# A minibinder on the sheet edge of a gingipain domain-containing protein

The design is a 73-residue minibinder set along an exposed strand of a gingipain domain-containing protein from a groundwater metagenome. All structures and binding effects here are computed, and none is measured.

Target: MHGSEETKYWYGQKGGNYPVAFSPENLNDVNCSNAVIFSEACYGANIINKNISEAISLKFLERKAICVVASTKIAYGPSEPPSTDADLLGKLFFEEIINKESFGIALMKAKQNFVVESSKKGYLDSTEKKTLIEFVLYGDPDLTI

Starting design: MRLLFLQTVYRYDENGKLSKHLERFDSETKEVKYIPISELPPDSDKAVIERDEDGYALAIYSRYIPVSILRRD

Computed backbone of the complex, before any changes:
């Protein structure tokens, strides 16, 4: 809903409409040097059949980001407290980054910890399982902050 | 190192009503700000891009797209 598999845009929501909220061109004059980015936009990591001008995740790298983690499909957020799904994964990811794990290991450990936290209720629901599969990393996974 | 971490939380407003807020944590200042989702630009077709005093991206968000950024140095 926040992005589209087939377009280059990330969409907001206004009533029954989905106006463009973010485009690759919005990054043309933005410096992302040394940035580690976690995006909760739907289809934010979808680069299939897209060049740099068409994939926001690749555009961040062109603007000198060193790591982009985003969802290849729908990104899920909490419908009620506590934080779940993408918000929780992002929190756990940055906790590992701050602890000086390499970016790849940080995502792997964030997903492991996500399972531990999310399954405290006795099971993983379908959105939690999808969150684990969908988030991917662009950049050099061996780098650290 | 500075992290701007964004997440969606539910909070009671000053009228006692539970509503969605963008929680914005800044690791440098240790400040947490809560912005009601309804107070983010309702007509904005563009996400907010926060930048530091040197022009580097700090965070990107709209009502429905939080992008958290940690910058090395």
């Amino acid at each position: 809903m926040h992005g589209s598999e087939e377009t280059k845009y990330w969409y907001g929501q206004k009533g029954g409409n989905y106006p463009v909220a973010f485009s690759p061109e919005n990054l043309n004059d933005v410096n992302c040097s040394n940035a580690v980015i976690f995006s909760e936009a739907c289809y934010g990591a979808n680069i299939i059949n897209k060049n740099i001008s068409e994939a926001i995740s690749l555009k961040f790298l062109e603007r000198k980001a060193i790591c982009v983690v985003a969802s290849t499909k729908i990104a899920y957020g909490p419908s009620e407290p506590p934080s779940t799904d993408a918000d929780l994964l992002g929190k756990l990811f940055f906790e590992e980054i701050i602890n000086k794990e390499s970016f790849g290991i940080a995502l792997m450990k964030a997903k492991q910890n996500f399972v531990v936290e999310s399954s405290k209720k006795g099971y993983l629901d379908s959105t939690e399982k999808k969150t684990l599969i969908e988030f991917v990393l662009y950049g050099d996974p061996d780098l650290t902050i | 190192m500075r992290l701007l971490f964004l997440q969606t939380v539910y909070r009671y407003d000053e009228n006692g009503k539970l509503s969605k807020h963008l929680e914005r944590f800044d690791s440098e200042t240790k400040e947490v700000k809560y912005i009601p989702i309804s107070e983010l630009p309702p007509d904005s077709d563009k996400a907010v891009i926060e930048r530091d005093e040197d022009g580097y991206a700090l965070a990107i968000y709209s009502r429905y797209i939080p992008v958290s950024i940690l910058r090395r140095d």

The binder's sixth strand pairs with the target's, its residues 66, 68, 70 and 72 making backbone hydrogen bonds to target Glu40, Phe38, Val36 and Asn34. On one side, binder Leu3, Phe5 and Leu70 cover a target helix around Phe94. On the other, binder Ala47, Ile49 and Ile60 gather around target Phe22. Each variant is built on the best design so far, the working design, and compared with it.

## The first strand and flanking loops

The first variant combines Leu3→Val, Lys20→Leu and Tyr64→Thr. Leu3 rests on target Phe94, Lys20 grazes target Pro78, and Tyr64 lies against target Gly12 and Gln13. The predicted effect on binding is strongly detrimental, and no reliable pose emerges. Shortening two packing side chains may be responsible.

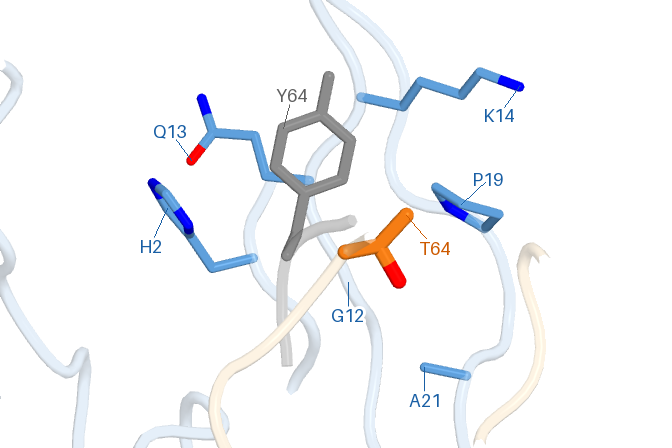
Tyr64→Thr near target Gly12 and Gln13, with the old side chain gray, the new one orange and target residues blue. Here and below, any dashes link polar atoms that lie close in one sampled model; a bond that most other predictions lack is treated as absent in the text.

Gly55→Ser alters a loop residue that only brushes target Asn31. It is modelled as a sharply affinity-reducing change, with no dependable placement. So light a contact explains little; perhaps the loop needs a backbone shape that glycine adopts most easily.

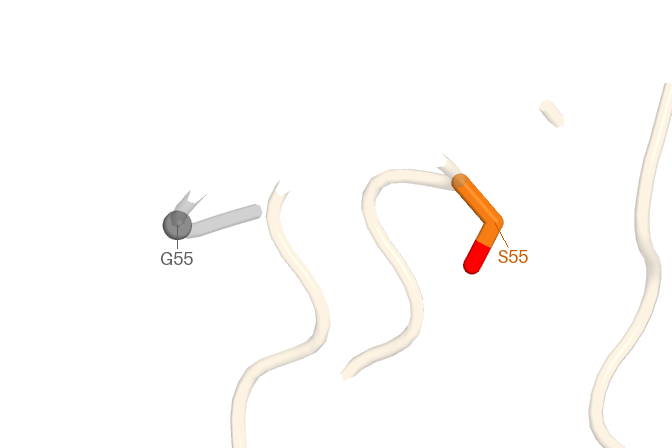
Gly55→Ser laid onto the earlier pose, with no target residue close enough to draw.

Next come Tyr56→Asn, Arg63→Asp and Pro66→Val. Tyr56 leans on target Asn31 and Ser33, Arg63 has no lasting partner, and Pro66 pairs with target Glu40. This binder is predicted to outperform the working design, and all three mutations are carried forward. Asn56 hydrogen-bonds to target Asn31, Asp63 to the backbone of target Gln13, and Val66 keeps the pairing. Polar groups plausibly suit these loops, and valine suits a strand, but their shares cannot be separated.

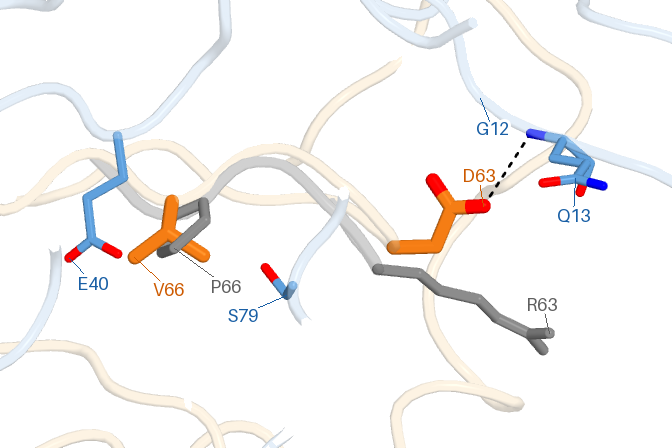
Pro66→Val and Arg63→Asp with target Gly12, Gln13, Glu40 and Ser79.

## The paired strand and the helix beside it

Phe5→Glu, Arg51→Lys and Val66→Lys are tried together. Phe5 covers target Gly90, Lys91 and Phe94, Arg51 forms a salt bridge with target Asp29, and Val66 pairs with target Glu40. Compared with the working design, they are predicted to reduce affinity greatly. Both lysines keep the salt bridge or pairing they inherit, but Glu5 leaves the helix, and binder Gln7 and Thr8 lose target Asp87. A charge in place of a packing ring is the likeliest cause.

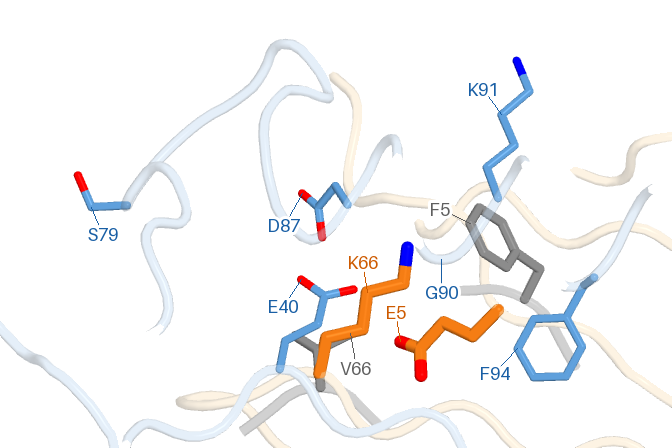
Val66→Lys and Phe5→Glu with target Glu40, Asp87, Gly90, Lys91 and Phe94.

Another variant has Tyr10→Phe, Asp43→Thr and Leu70→Phe. Tyr10 touches target Pro81, Asp43 skims target Lys14 and Pro19, and Leu70 nestles among target Phe94, Ile97, Ile98 and Ile145. Its modelled association is heavily disfavored. Phe10 spreads over target Ser79 to Pro81, while Phe70 trades Ile98 and Ile145 for target Val36 and Phe93. The ring may fit this hollow poorly, though the contacts single out no mutation.

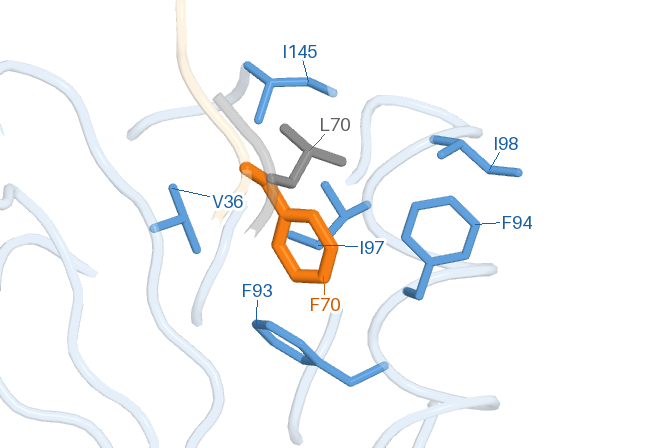
Leu70→Phe among target Val36, Phe93, Phe94, Ile97, Ile98 and Ile145.

Lys30→Gly removes a third-strand side chain with no persistent target contact. The computed effect on binding is about neutral, and the working design stays. Gly30 makes no contact either, which probably explains the indifference.

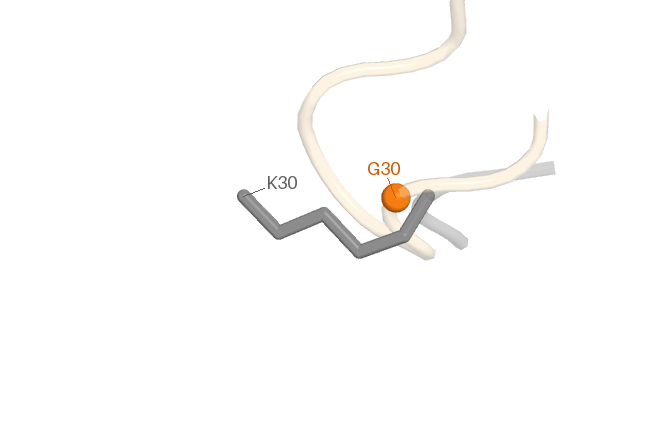
Lys30→Gly, with no target residue within drawing range.

Then come Met1→Leu, Ile65→Tyr and Arg72→Asn. Met1 and Arg72 touch target Ile145, Arg72 also pairs with target Asn34, and Ile65 meets target Trp10 and Ala21. In the modelled complex this is a strongly affinity-reducing change. Leu1 keeps its contact and Tyr65 lies on target Trp10 and Ala41, but Asn72 loses the backbone bond, and binder Thr8 loses its bond to target Asp87. Fraying of the paired strand may contribute.

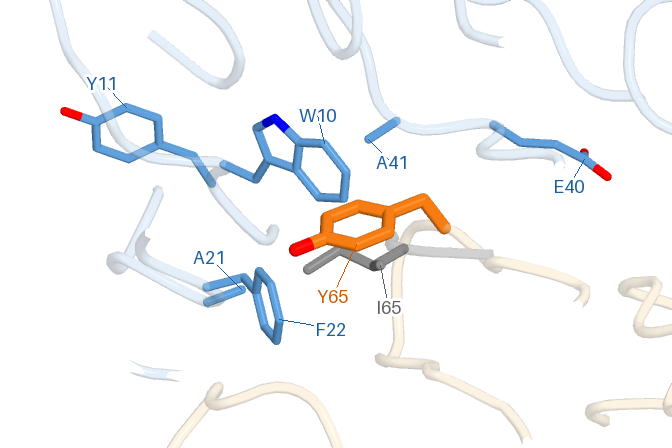
Ile65→Tyr with target Trp10, Ala21, Phe22 and Ala41.

## Around target Phe22 and Asp87

Lys30→Gly returns with Ala47→Pro and Ser62→Gly. Lys30 is clear of the target, Ala47 touches target Phe22 and bonds to the backbone of target Ala21, and Ser62 grazes that alanine. This binder is predicted to outperform the working design and replaces it. Pro47 gives up the hydrogen bond but stays on Phe22, and neither glycine makes a lasting contact. Binder Tyr64 gains a backbone bond to target Cys42, extending the pairing. Since Lys30→Gly alone is neutral, loop reshaping by one or both of the others is the likelier explanation.

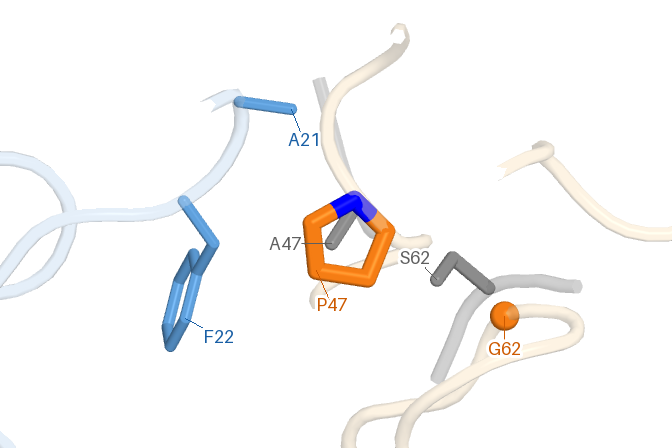
Ala47→Pro and Ser62→Gly beside target Ala21 and Phe22.

Glu23→Gln neutralizes a second-strand residue with no regular target partner. It is predicted to reduce affinity relative to the working design. Gln23 has no partner either, yet the backbone bonds from binder Gly55 to target Asn31 and binder Tyr64 to target Cys42 disappear. Any effect seems indirect, and the contacts do not reveal how.

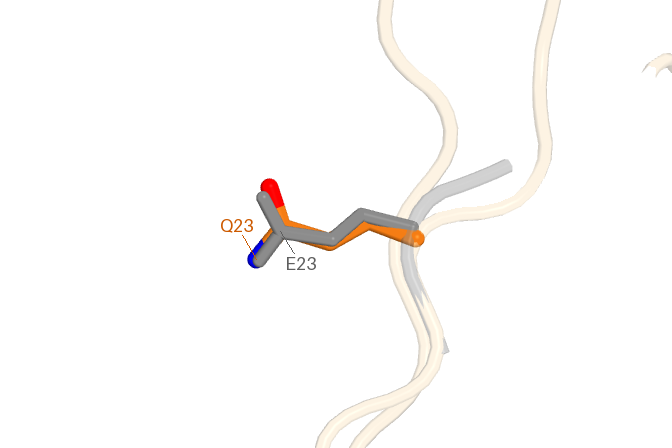
Glu23→Gln, with no target residue near enough to show.

Asp43→Met, Asn56→Gly and Tyr64→Ile follow. Asp43 brushes target Ala21, Asn56 bonds to target Asn31, and Tyr64 lies on target Phe22 while pairing with Cys42. Predicted association is far below the working design's, with no trustworthy pose. Removing a hydrogen-bonding side chain and an aromatic ring together could account for it.

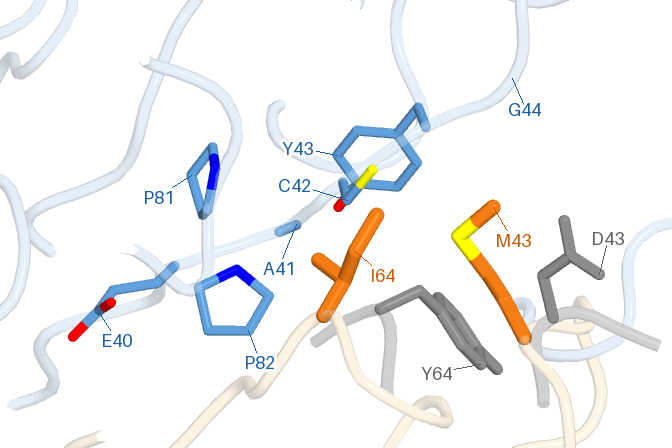
Tyr64→Ile and Asp43→Met laid onto the earlier pose, with target Glu40 to Gly44, Pro81 and Pro82.

The next variant carries Asp45→Lys, Tyr64→Gly and Ile65→Gly. Asp45 skims target Ala21, while Tyr64 and Ile65 share target Phe22, and Ile65 also reaches target Ala41. The computed effect is severely detrimental. The binder shifts, Lys45 and Gly65 lose touch, and Gly64 only grazes target Tyr11 and Gly12. Adjacent glycines probably both strip the packing and loosen the start of the strand.

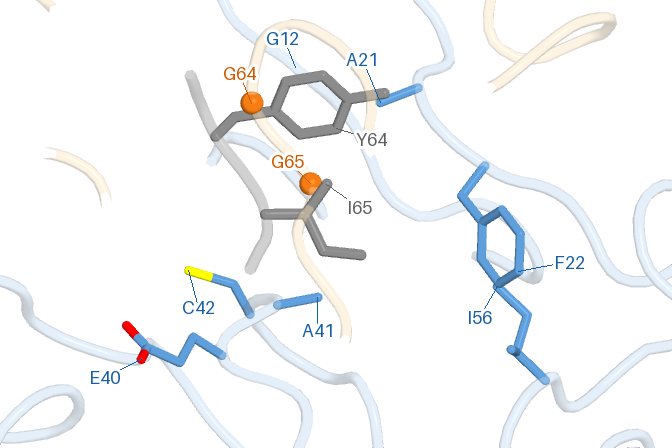
Tyr64→Gly and Ile65→Gly with target Gly12, Phe22, Ala41 and Cys42.

Gln7→Arg comes with Ser44→Asp and Ala57→Gly. Gln7 rests on target Asp87, Ser44 brushes target Ala21, and Ala57 bonds to the backbone of target Asn31. The combination is modelled as strongly affinity-reducing. Gly57 keeps its bond, Asp44 has no steady partner, and Arg7 bonds to target Ser83 and the Asp87 backbone. But the pose moves, taking binder Leu3 off target Phe94 and breaking binder Thr8's bond to Asp87. The new bonds apparently do not repay the displacement.

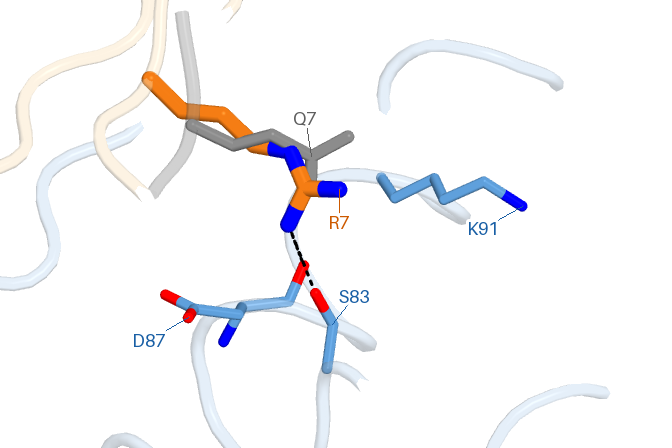
Gln7→Arg with target Ser83, Asp87 and Lys91, the old binder laid onto the new pose.

Pro47→Tyr enlarges a residue sitting on target Phe22. This binder is predicted to underperform the working design by a wide margin. Tyr47 keeps Phe22 and hydrogen-bonds to target Asn26, but binder Tyr64, Val66 and Leu70 lose target Cys42, Pro82 and Ile97 respectively. Extra bulk, or the loss of proline's rigidity, may unsettle the paired strand.

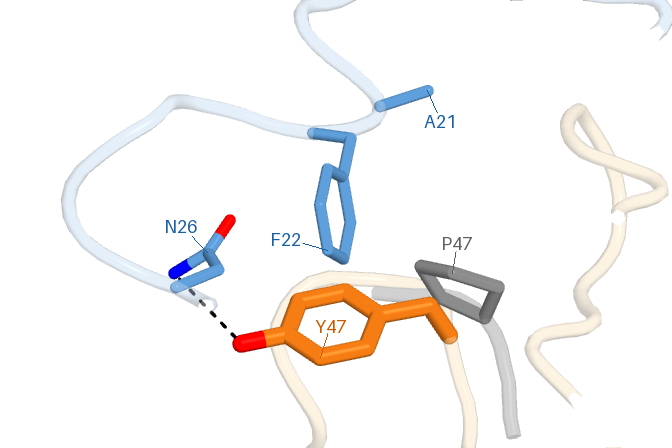
Pro47→Tyr with target Ala21, Phe22 and Asn26.

## The faces and rim of the joined sheet

Thr8→Ala, Ile69→Lys and Leu70→Met go in together. Thr8's backbone bonds to target Asp87, Ile69 lies on target Ile37, and Leu70 meets target Phe94, Ile97 and Ile145. Against the working design, they are predicted to reduce affinity greatly, and the binder cannot be placed reliably. A lysine facing the nonpolar Ile37 is one plausible cause.

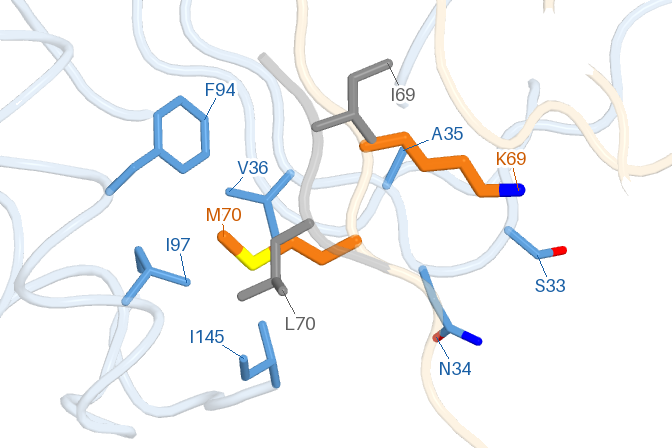
Leu70→Met and Ile69→Lys with target Ser33 to Val36, Phe94, Ile97 and Ile145.

Ile49→Trp, Ile60→Gln and Ile65→Phe replace a trio of isoleucines. Ile49 grazes target Phe22, Asn26 and Val30, Ile60 meets target Phe60, and Ile65 touches target Phe22 and Ala41. Computed association is strongly disfavored, without a credible pose. Large rings and a polar amide may crowd and disrupt this nonpolar patch.

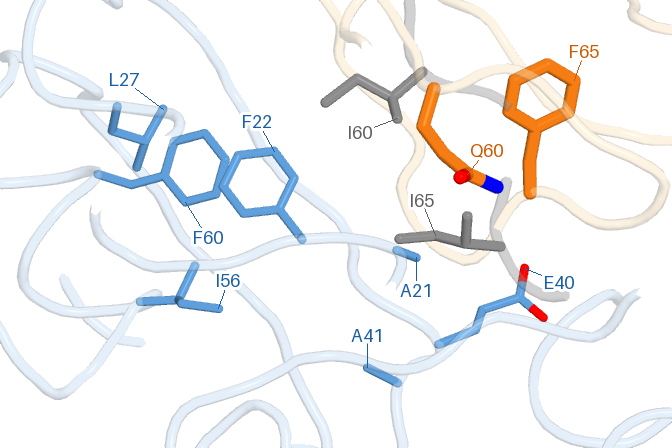
Ile65→Phe and Ile60→Gln with target Phe22, Leu27, Ala41 and Phe60.

Arg51→Lys is now tried alone. Arg51 salt-bridges to target Asp29 and touches target Val30. The predicted effect on binding is favorable, and the mutation joins the working design. Lys51 retains the salt bridge, while binder Ile60 regains target Phe22 and binder Tyr64 reaches target Tyr43. The slimmer cation may let these surfaces settle together. This also suggests that the earlier loss with Lys51 came from its companions, although the background differed.

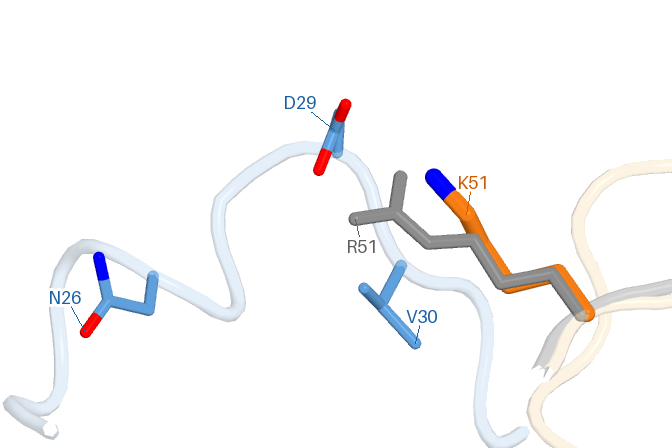
Arg51→Lys with target Asn26, Asp29 and Val30.

## Along the strand and at its ends

Leu3→Ile accompanies Ser68→Pro and Ile69→Val. Leu3 and Ser68 touch target Phe94, Ser68 pairs with target Phe38, and Ile69 lies on target Ile37. In the modelled complex this is a greatly affinity-reducing change. The binder slides, Ile3 moves to target Ile145, and Pro68 and Val69 barely reach the target strand. Proline has no backbone NH to donate, so it probably breaks the pairing at its center.

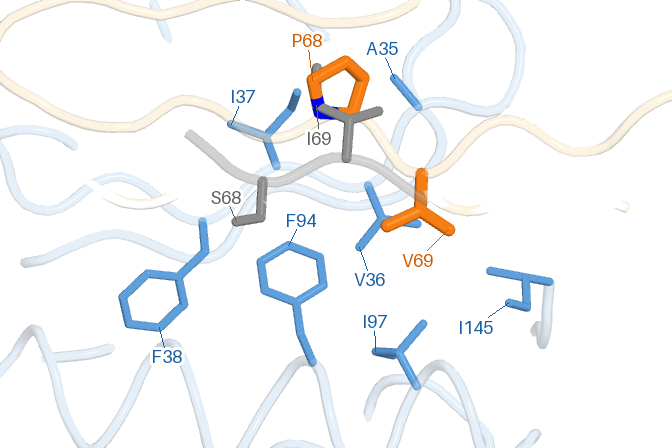
Ile69→Val and Ser68→Pro with target Ala35 to Phe38, Phe94, Ile97 and Ile145.

Met1→Ile, Val66→Met and Arg72→Ile form another variant. Met1 grazes target Ile145, Val66 pairs with target Glu40 and touches Pro82, and Arg72 bonds to target Asn34 through both backbone and side chain. This binder is predicted to fall far short of the working design. The backbone bonds at 66 and 72 survive, but Ile1 loses contact, Met66 leaves Pro82, and Ile72 cannot make the side-chain bond. As the pose shifts, binder Leu3 and Phe5 lose helix contacts, suggesting that pairing alone cannot hold the orientation.

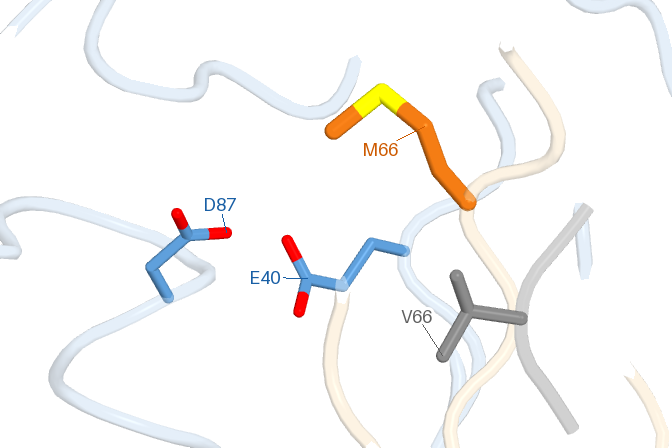
Val66→Met with target Glu40 and Asp87, the old binder laid onto the new pose.

Leu3→Lys is combined with Tyr64→Gly and Arg72→Lys. Leu3 rests on target Phe94, Tyr64 lies among target Val20, Phe22, Cys42 and Tyr43, and Arg72 holds target Asn34 and Ile145. Compared with the working design, they are predicted to reduce affinity sharply. In a displaced pose, Lys3 approaches the like-charged target Lys100, Gly64 only brushes target Gly12, and Lys72 lets go. Repulsion and the release of both strand ends could all contribute.

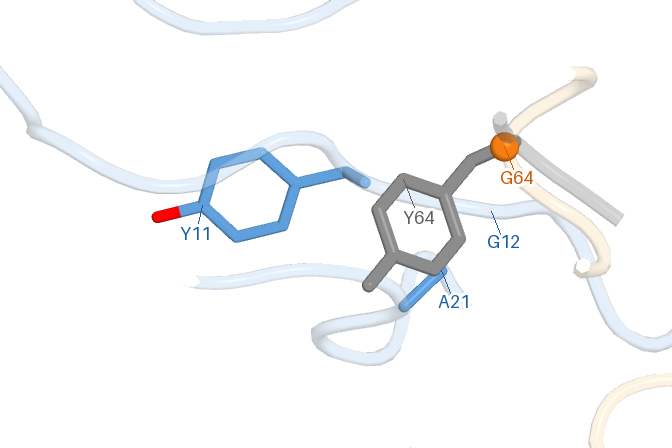
Tyr64→Gly with target Tyr11, Gly12 and Ala21, the old binder laid onto the new pose.

## The resulting interface

The best design carries Lys30→Gly, Ala47→Pro, Arg51→Lys, Tyr56→Asn, Ser62→Gly, Arg63→Asp and Pro66→Val. It is predicted to bind far better than the starting design, and its interface is modelled with confidence.

Final design: MRLLFLQTVYRYDENGKLSKHLERFDSETGEVKYIPISELPPDSDKPVIEKDEDGNALAIYGDYIVVSILRRD

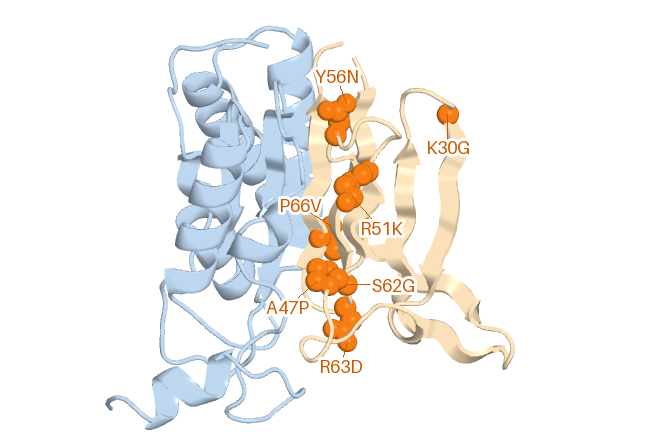
The whole final complex, with the target pale blue, the binder pale orange and side chains that differ from the start as orange spheres.

The predictions favor unbroken backbone pairing from binder Tyr64 to Arg72 along target Cys42 to Asn34, with nonpolar packing on both faces. On the helix side, they favor Leu3, Phe5 and Leu70 around target Phe94. On the other, they favor aromatic Tyr64, aliphatic Ile60 and Ile65, and compact Pro47 around target Phe22, with Ile69 on target Ile37. At the rim they favor Lys51 opposite target Asp29, and a loop with Gly55 and Asn56 hydrogen-bonding to target Asn31.

They disfavor serine at binder position 55, tyrosine at 47 and glutamine at 23. Less certainly, because these mutations come in groups, they disfavor charges at 3, 5 or 69, proline at 68, and replacing Tyr64, Leu70 or Arg72. An added hydrogen bond does not appear to pay when the strand pairing or helix packing gives way with it.